A lone proline, set in a strand between a threonine and a glutamate, marks a site where helix and sheet lie side by side on an ester cyclase from Haloferacaceae. The binder designed against it was a nanobody. All structures here came from models, and every effect on binding was predicted by scoring those models rather than measured.

Target sequence: MTETTVTKHEQAMSDYLALWHGEFSKIDVLSDSFVAYEPSAPGGEVRGPDAFEAYVRQLRTAFPDFTITPEAALEGEEIVMTEWTGTGTHEGEFNGLSPTGRTFEHRGMSKFVIEDGEIQEERMYYDPREIAEQLGFLEE

Starting nanobody: EVQLVESGGGLVQAGESLRLSCAASGSISSFSEVGWYRQPPGKQREGVAAILRWDYTIYAESVKGRFAISKANAKNTVYLQMNSLRPEDTAVYYCKVWKNLKDYWGQGTQVTVSS

Structure prediction before any mutation:
Amino acid sequence: MTETTVTKHEQAMSDYLALWHGEFSKIDVLSDSFVAYEPSAPGGEVRGPDAFEAYVRQLRTAFPDFTITPEAALEGEEIVMTEWTGTGTHEGEFNGLSPTGRTFEHRGMSKFVIEDGEIQEERMYYDPREIAEQLGFLEE
Amino acid sequence: EVQLVESGGGLVQAGESLRLSCAASGSISSFSEVGWYRQPPGKQREGVAAILRWDYTIYAESVKGRFAISKANAKNTVYLQMNSLRPEDTAVYYCKVWKNLKDYWGQGTQVTVSS
Repeated sequence: MTETTVTKHEQAMSDYLALWHGEFSKIDVLSDSFVAYEPSAPGGEVRGPDAFEAYVRQLRTAFPDFTITPEAALEGEEIVMTEWTGTGTHEGEFNGLSPTGRTFEHRGMSKFVIEDGEIQEERMYYDPREIAEQLGFLEE
Repeated sequence: EVQLVESGGGLVQAGESLRLSCAASGSISSFSEVGWYRQPPGKQREGVAAILRWDYTIYAESVKGRFAISKANAKNTVYLQMNSLRPEDTAVYYCKVWKNLKDYWGQGTQVTVSS
């Protein structure tokens, strides 16, 4: 086996997944200075726990079944790198657009910075055009 | 290649319980996802429950509080405890694992819930 896993960050990562799935009782996993670099967010980022919760609530209104599946992870001392799949069905308003009923499935990678069990940063790398195409917003 | 064998399906009355098992040919601790899907008659296959990395569990809304997924790493087995079964739970249930960017599926086990 060539994989090496350090489970130091297991609880923080599980709590963070819970946030994306709407379990906001776990919000304290985010530091007060938390930032998510999220390509689909206005301005490309979401700063602080309160803004992050608001963002995810809006996302889950548009995509109530939104799911993140972590495909691979490399865990270091303060850095976690992940590959993930995101899925959802467009059932509510998204960026001013009426629901289409279409589904999306896309993949991306993230870098996390974690200190003392609190997540300081997630930087997401994915192409938001993939979601737009699958929902029918880029068809010409 | 990973082989998966489901067992524990059958015919039961509404309100009864079943426990499904899925034996894997490899170590289940090495998978990024282990889970259960089902295909109701005439419908698309849908997710039921999964254990993701960091032991995060996901359940379909229709089964929350009634079904429980678990795993026994020493036995390379994934379980689905299904309580308070309803006729709507009738389906072929499939075990699935995800490893190295590939899905592996079992052959399925039929669960039929009569009213």

Numbering runs sequentially along each chain, without an antibody scheme. Each step mutated the incumbent, the best design so far, and was judged against it.

The first step was S32L, in the nanobody's CDR1. The starting design had no reliable placement on the target, so Ser32 had no known partners. Predicted binding was weaker. The leucine variant could not be placed either, leaving no contacts to explain the difference.

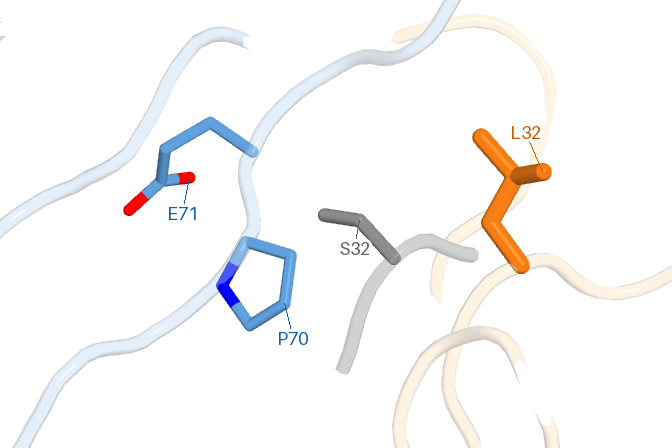
S32L near target Pro70 and Glu71, with the old side chain gray, the new one orange and the target's residues blue. These views use one predicted model apiece and draw its polar contacts as dashes; the text counts only contacts that most of the models share.

S32A replaced the same unplaced serine with alanine. This was superior by the score and became the incumbent. The nanobody now had a credible pose, with Ala32 resting against target Glu71. A small, nonpolar side chain probably suited the close approach to that strand.

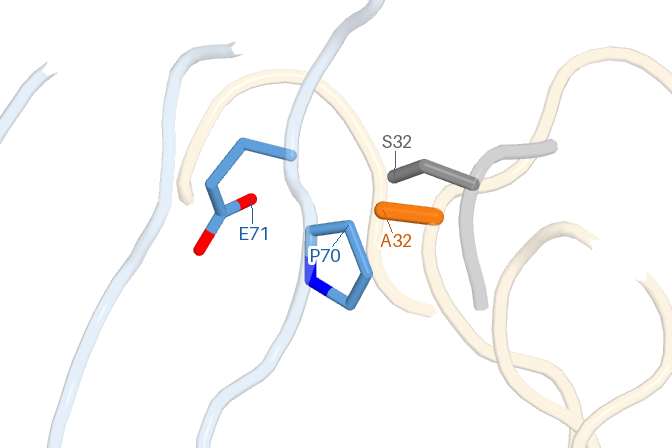
S32A beside target Pro70 and Glu71.

Next came E33S/W54L. The binder's Glu33, in CDR1, only grazed target Thr69. Its Trp54, in CDR2, lay against target Glu10, Met13, Ser14, Leu17, Pro70 and Thr82, and hydrogen-bonded to Glu75 and, through its backbone, to Ser14. Predicted binding was far weaker, and the pose became uncertain. Losing a broad ring that bridged helix and sheet was the likelier cause, although the two mutations were not separated.

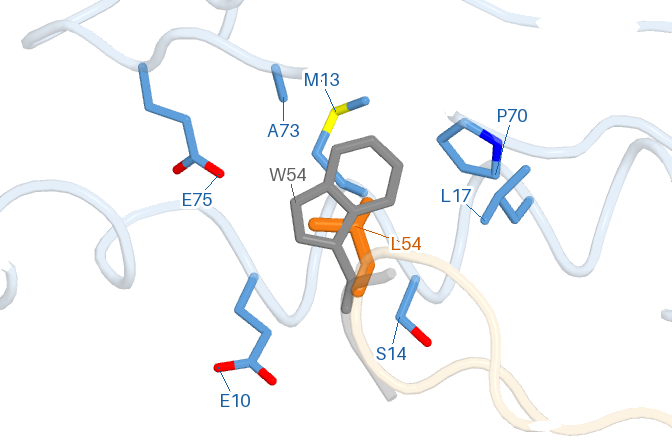
W54L laid onto the earlier pose, among target Glu10, Met13, Ser14, Leu17, Pro70 and Glu75.

R53P/I58Q changed two CDR2 residues. Arg53 had leaned on target Pro70 and Glu71 and hydrogen-bonded to their backbone, while Ile58 brushed target His21 and Thr67. The pair was expected to hurt badly. No dependable pose remained. Proline cannot donate hydrogen bonds and may have distorted the loop, but the glutamine could have contributed too.

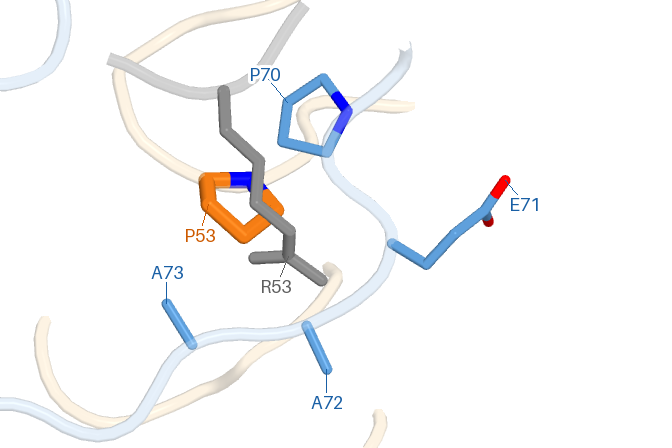
R53P beside target Pro70, Glu71, Ala72 and Ala73.

D55N/Y56H also lay in CDR2. Asp55 sat close to the like charge of target Glu10. Tyr56 covered target Leu17, Ala18, His21 and Glu23, with a hydrogen bond to the last. Predicted binding was stronger, and both mutations were carried forward.

Asn55 now hydrogen-bonded to Glu10. His56 nestled against Ser14, Leu17 and Ala18, hydrogen-bonding to His21 and to both the side chain and backbone of Ser14. Elsewhere, the binder's Lys64 gained a salt bridge to Glu23, and Trp54 lost its backbone bond to Ser14. Relief of charge repulsion and a closer polar fit to the helix were both plausible reasons, and this step could not distinguish them.

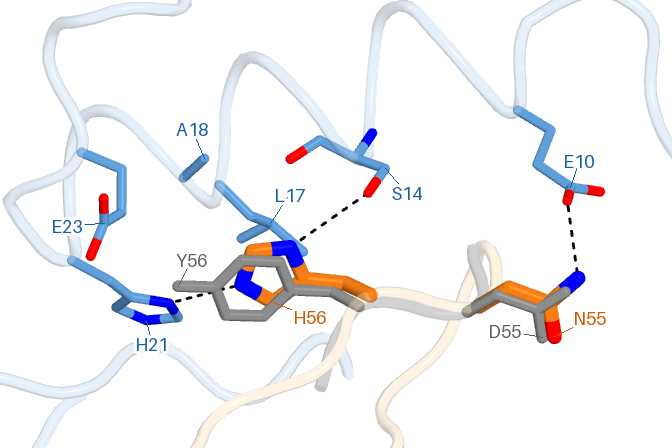
D55N/Y56H facing target Glu10, Ser14, Leu17, Ala18, His21 and Glu23.

A32L enlarged the CDR1 alanine, which by now only skimmed target Thr69, Pro70 and Glu71. By the score, the variant was greatly inferior. It lacked a credible pose, suggesting that alanine's light contacts had not meant there was room for a leucine.

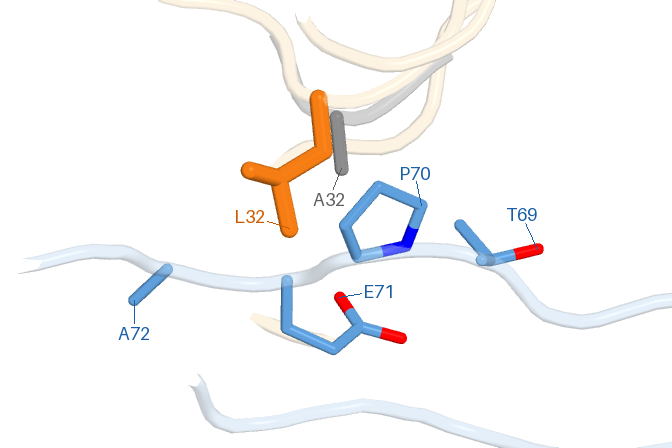
A32L laid onto the earlier pose, near target Thr69, Pro70, Glu71 and Ala72.

A32T gave that same lightly touching position a branched, polar side chain. The mutation was expected to hurt. Thr32 just reached Glu71, and the binder's Arg53 shifted toward Ala73, giving up its packing on Glu71 and its bond to the Pro70 backbone. Even modest added bulk seemed to disturb the neighboring loop.

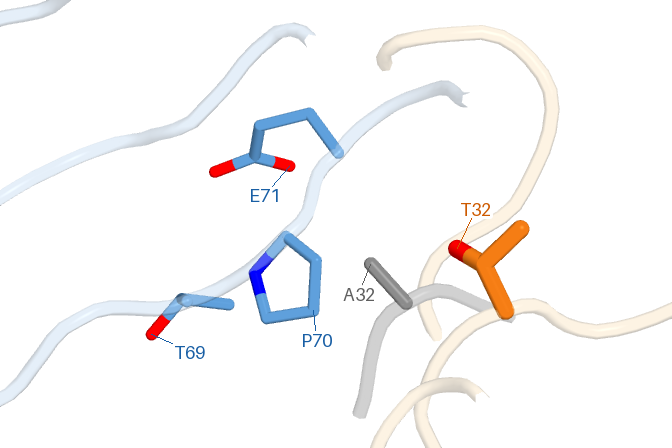
A32T beside target Thr69, Pro70 and Glu71.

R53G removed the CDR2 side chain that ran along target Pro70, Glu71 and Ala72 and bonded to the strand's backbone. Predicted binding fell sharply, and the nanobody could no longer be placed with confidence. This single mutation showed that position 53 mattered in its own right, presumably through those contacts, though glycine may also have loosened the loop.

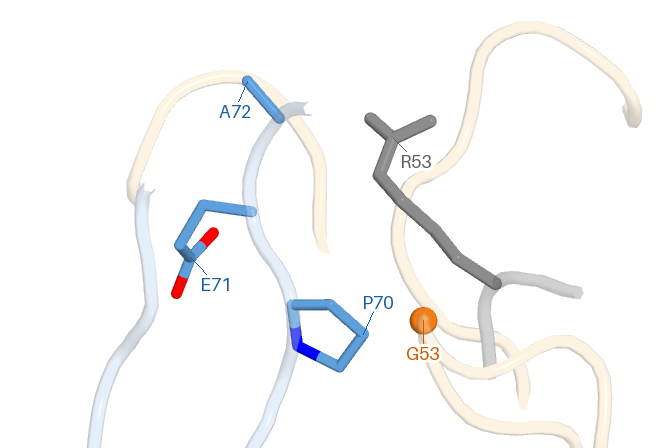
R53G laid onto the earlier pose, by target Pro70, Glu71 and Ala72.

A32S/H56Y restored two starting residues. Ala32 had been skimming the target strand around Pro70, and His56 had been packed on the helix, bonded to target Ser14 and His21. The result was inferior by the score. Ser32 made only faint contact with Glu71. Tyr56 lay on Leu17, Ala18 and His21 and bonded to Glu23, but histidine's hydrogen bonds were gone, as was the binder's Lys64 salt bridge. Either reversal, or both, could have caused the decline.

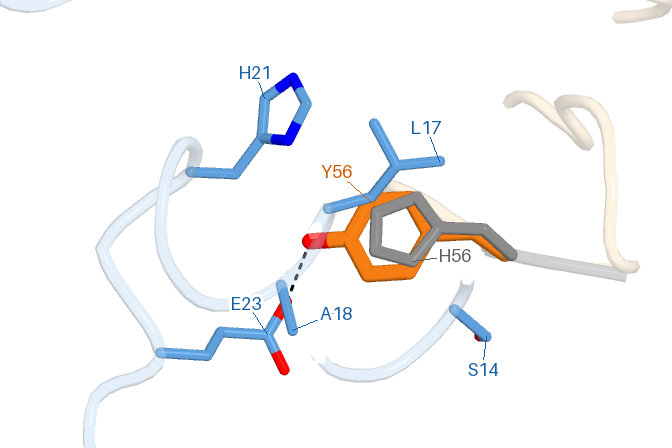
H56Y against target Ser14, Leu17, Ala18, His21 and Glu23.

W98R took the changes into CDR3, where Trp98 had rested on target Glu71 and hydrogen-bonded to it. Predicted binding was much stronger, and the variant became the incumbent. Arg98 kept the packing and formed a salt bridge with Glu71. Pairing opposite charges on this acidic strand probably explained the gain, which came despite the loss of the bridge between binder Lys64 and target Glu23.

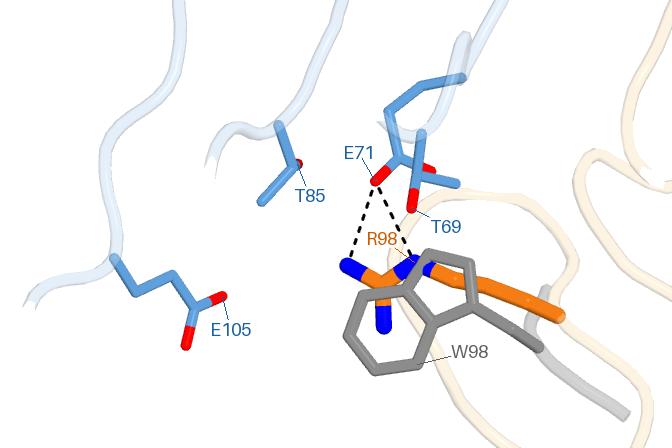
W98R near target Thr69, Glu71, Thr85 and Glu105.

N55D/I58M returned to CDR2, where Asn55 touched and hydrogen-bonded to target Glu10, and Ile58 rested on target His21. Predicted binding was essentially unchanged, so the incumbent stayed. Asp55 again faced a like charge, while Met58 reached Thr67 as well as His21. The extra packing may have offset the repulsion, or neither mutation may have mattered much.

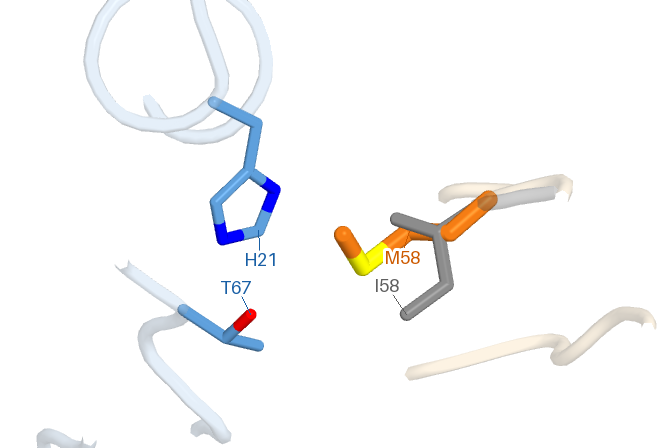
I58M beside target His21 and Thr67.

N55R put a positive charge in place of the asparagine bonded to target Glu10. By the score it was about level, and it was not kept. Arg55 did pack against Glu10 and form a salt bridge, so the contacts alone did not explain the lack of gain. Perhaps the bridge was worth no more than the hydrogen bond it replaced.

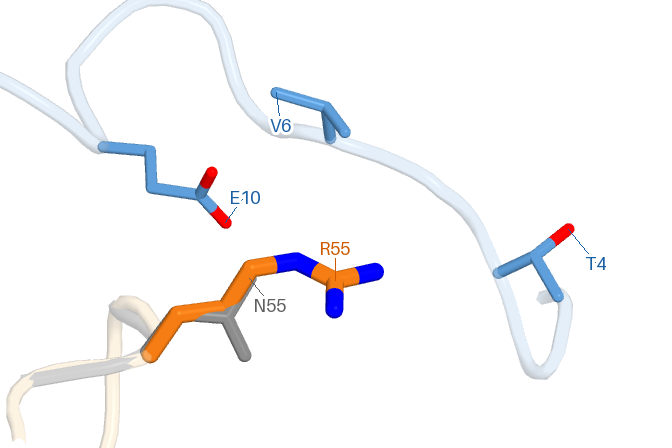
N55R near target Thr4, Val6 and Glu10.

W54R replaced the CDR2 tryptophan, whose contacts stretched from target Glu10, Met13, Ser14 and Leu17 to Pro70, Ala73 and Thr82, with a hydrogen bond to Glu75. This was expected to hurt severely. The model offered no trustworthy pose. Despite the glutamates nearby, a flexible charged chain apparently could not stand in for a flat ring on this partly hydrophobic patch.

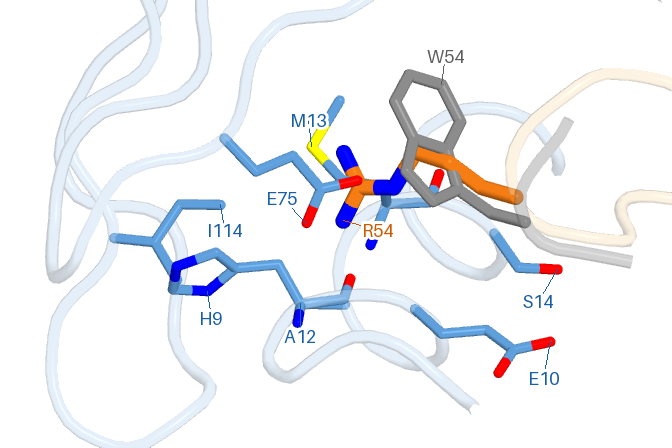
W54R laid onto the earlier pose, near target Glu10, Met13, Ser14 and Glu75.

R53K exchanged one basic CDR2 residue for another, where arginine had lain along target Pro70, Glu71 and Ala72 and bonded to the backbone. Predicted binding held about steady, and arginine was retained. Lys53 preserved the packing without the hydrogen bonds. A long, positively charged side chain therefore seemed more important than those particular bonds.

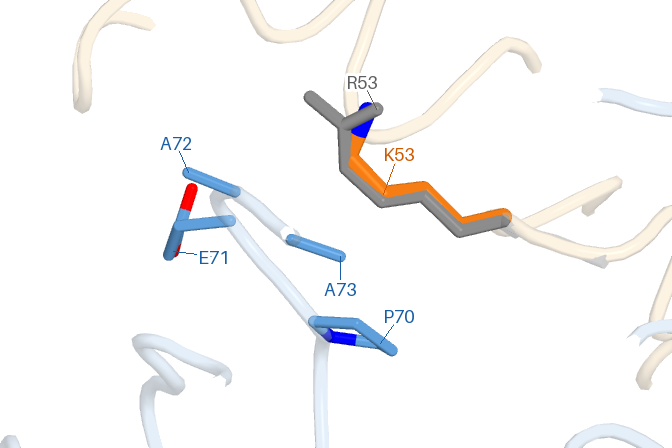
R53K along target Pro70, Glu71, Ala72 and Ala73.

W54N/H56F altered both the CDR2 tryptophan spanning the target's helix and sheet and the histidine bonded to target Ser14 and His21. The variant was far inferior by the score, with no convincing pose. Asparagine offered little of tryptophan's surface, and phenylalanine could not make histidine's hydrogen bonds. The result with W54R suggested that losing tryptophan might have been enough, but the shares were not resolved.

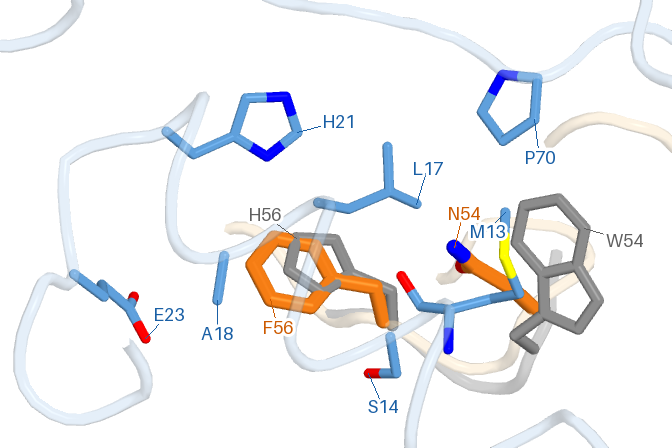
W54N/H56F laid onto the earlier pose, facing target Met13, Ser14, Leu17, Ala18, His21 and Pro70.

The best design overall carried S32A/D55N/Y56H/W98R. Its predicted binding was far stronger than that of the start, and its interface was modelled with confidence.

Final nanobody: EVQLVESGGGLVQAGESLRLSCAASGSISSFAEVGWYRQPPGKQREGVAAILRWNHTIYAESVKGRFAISKANAKNTVYLQMNSLRPEDTAVYYCKVRKNLKDYWGQGTQVTVSS

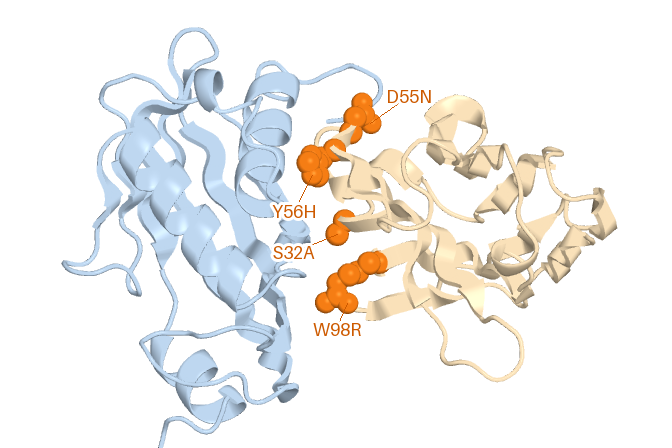
The whole final complex, with the target pale blue, the binder pale orange and side chains that differ from the start as orange spheres.

For this target, the predictions favored a large aromatic at binder position 54, lying between the helix residues Met13 and Leu17 and the sheet around Pro70. They also favored basic side chains along the Pro70 to Ala72 strand: arginine or lysine at 53, and arginine at 98 to pair with Glu71. Alanine did best at 32, and histidine at 56, facing Ser14 and His21, was favored with less certainty because it was never changed alone. Binder Leu52 on target Pro70 and binder Leu101 on target Glu71 and Arg107 added packing but went untested.

Position 55 appeared tolerant, and position 58 accepted methionine in the one pairing tried. The changes the predictions warned against were adding bulk at 32, stripping the long side chain from 53, and giving up the tryptophan at 54.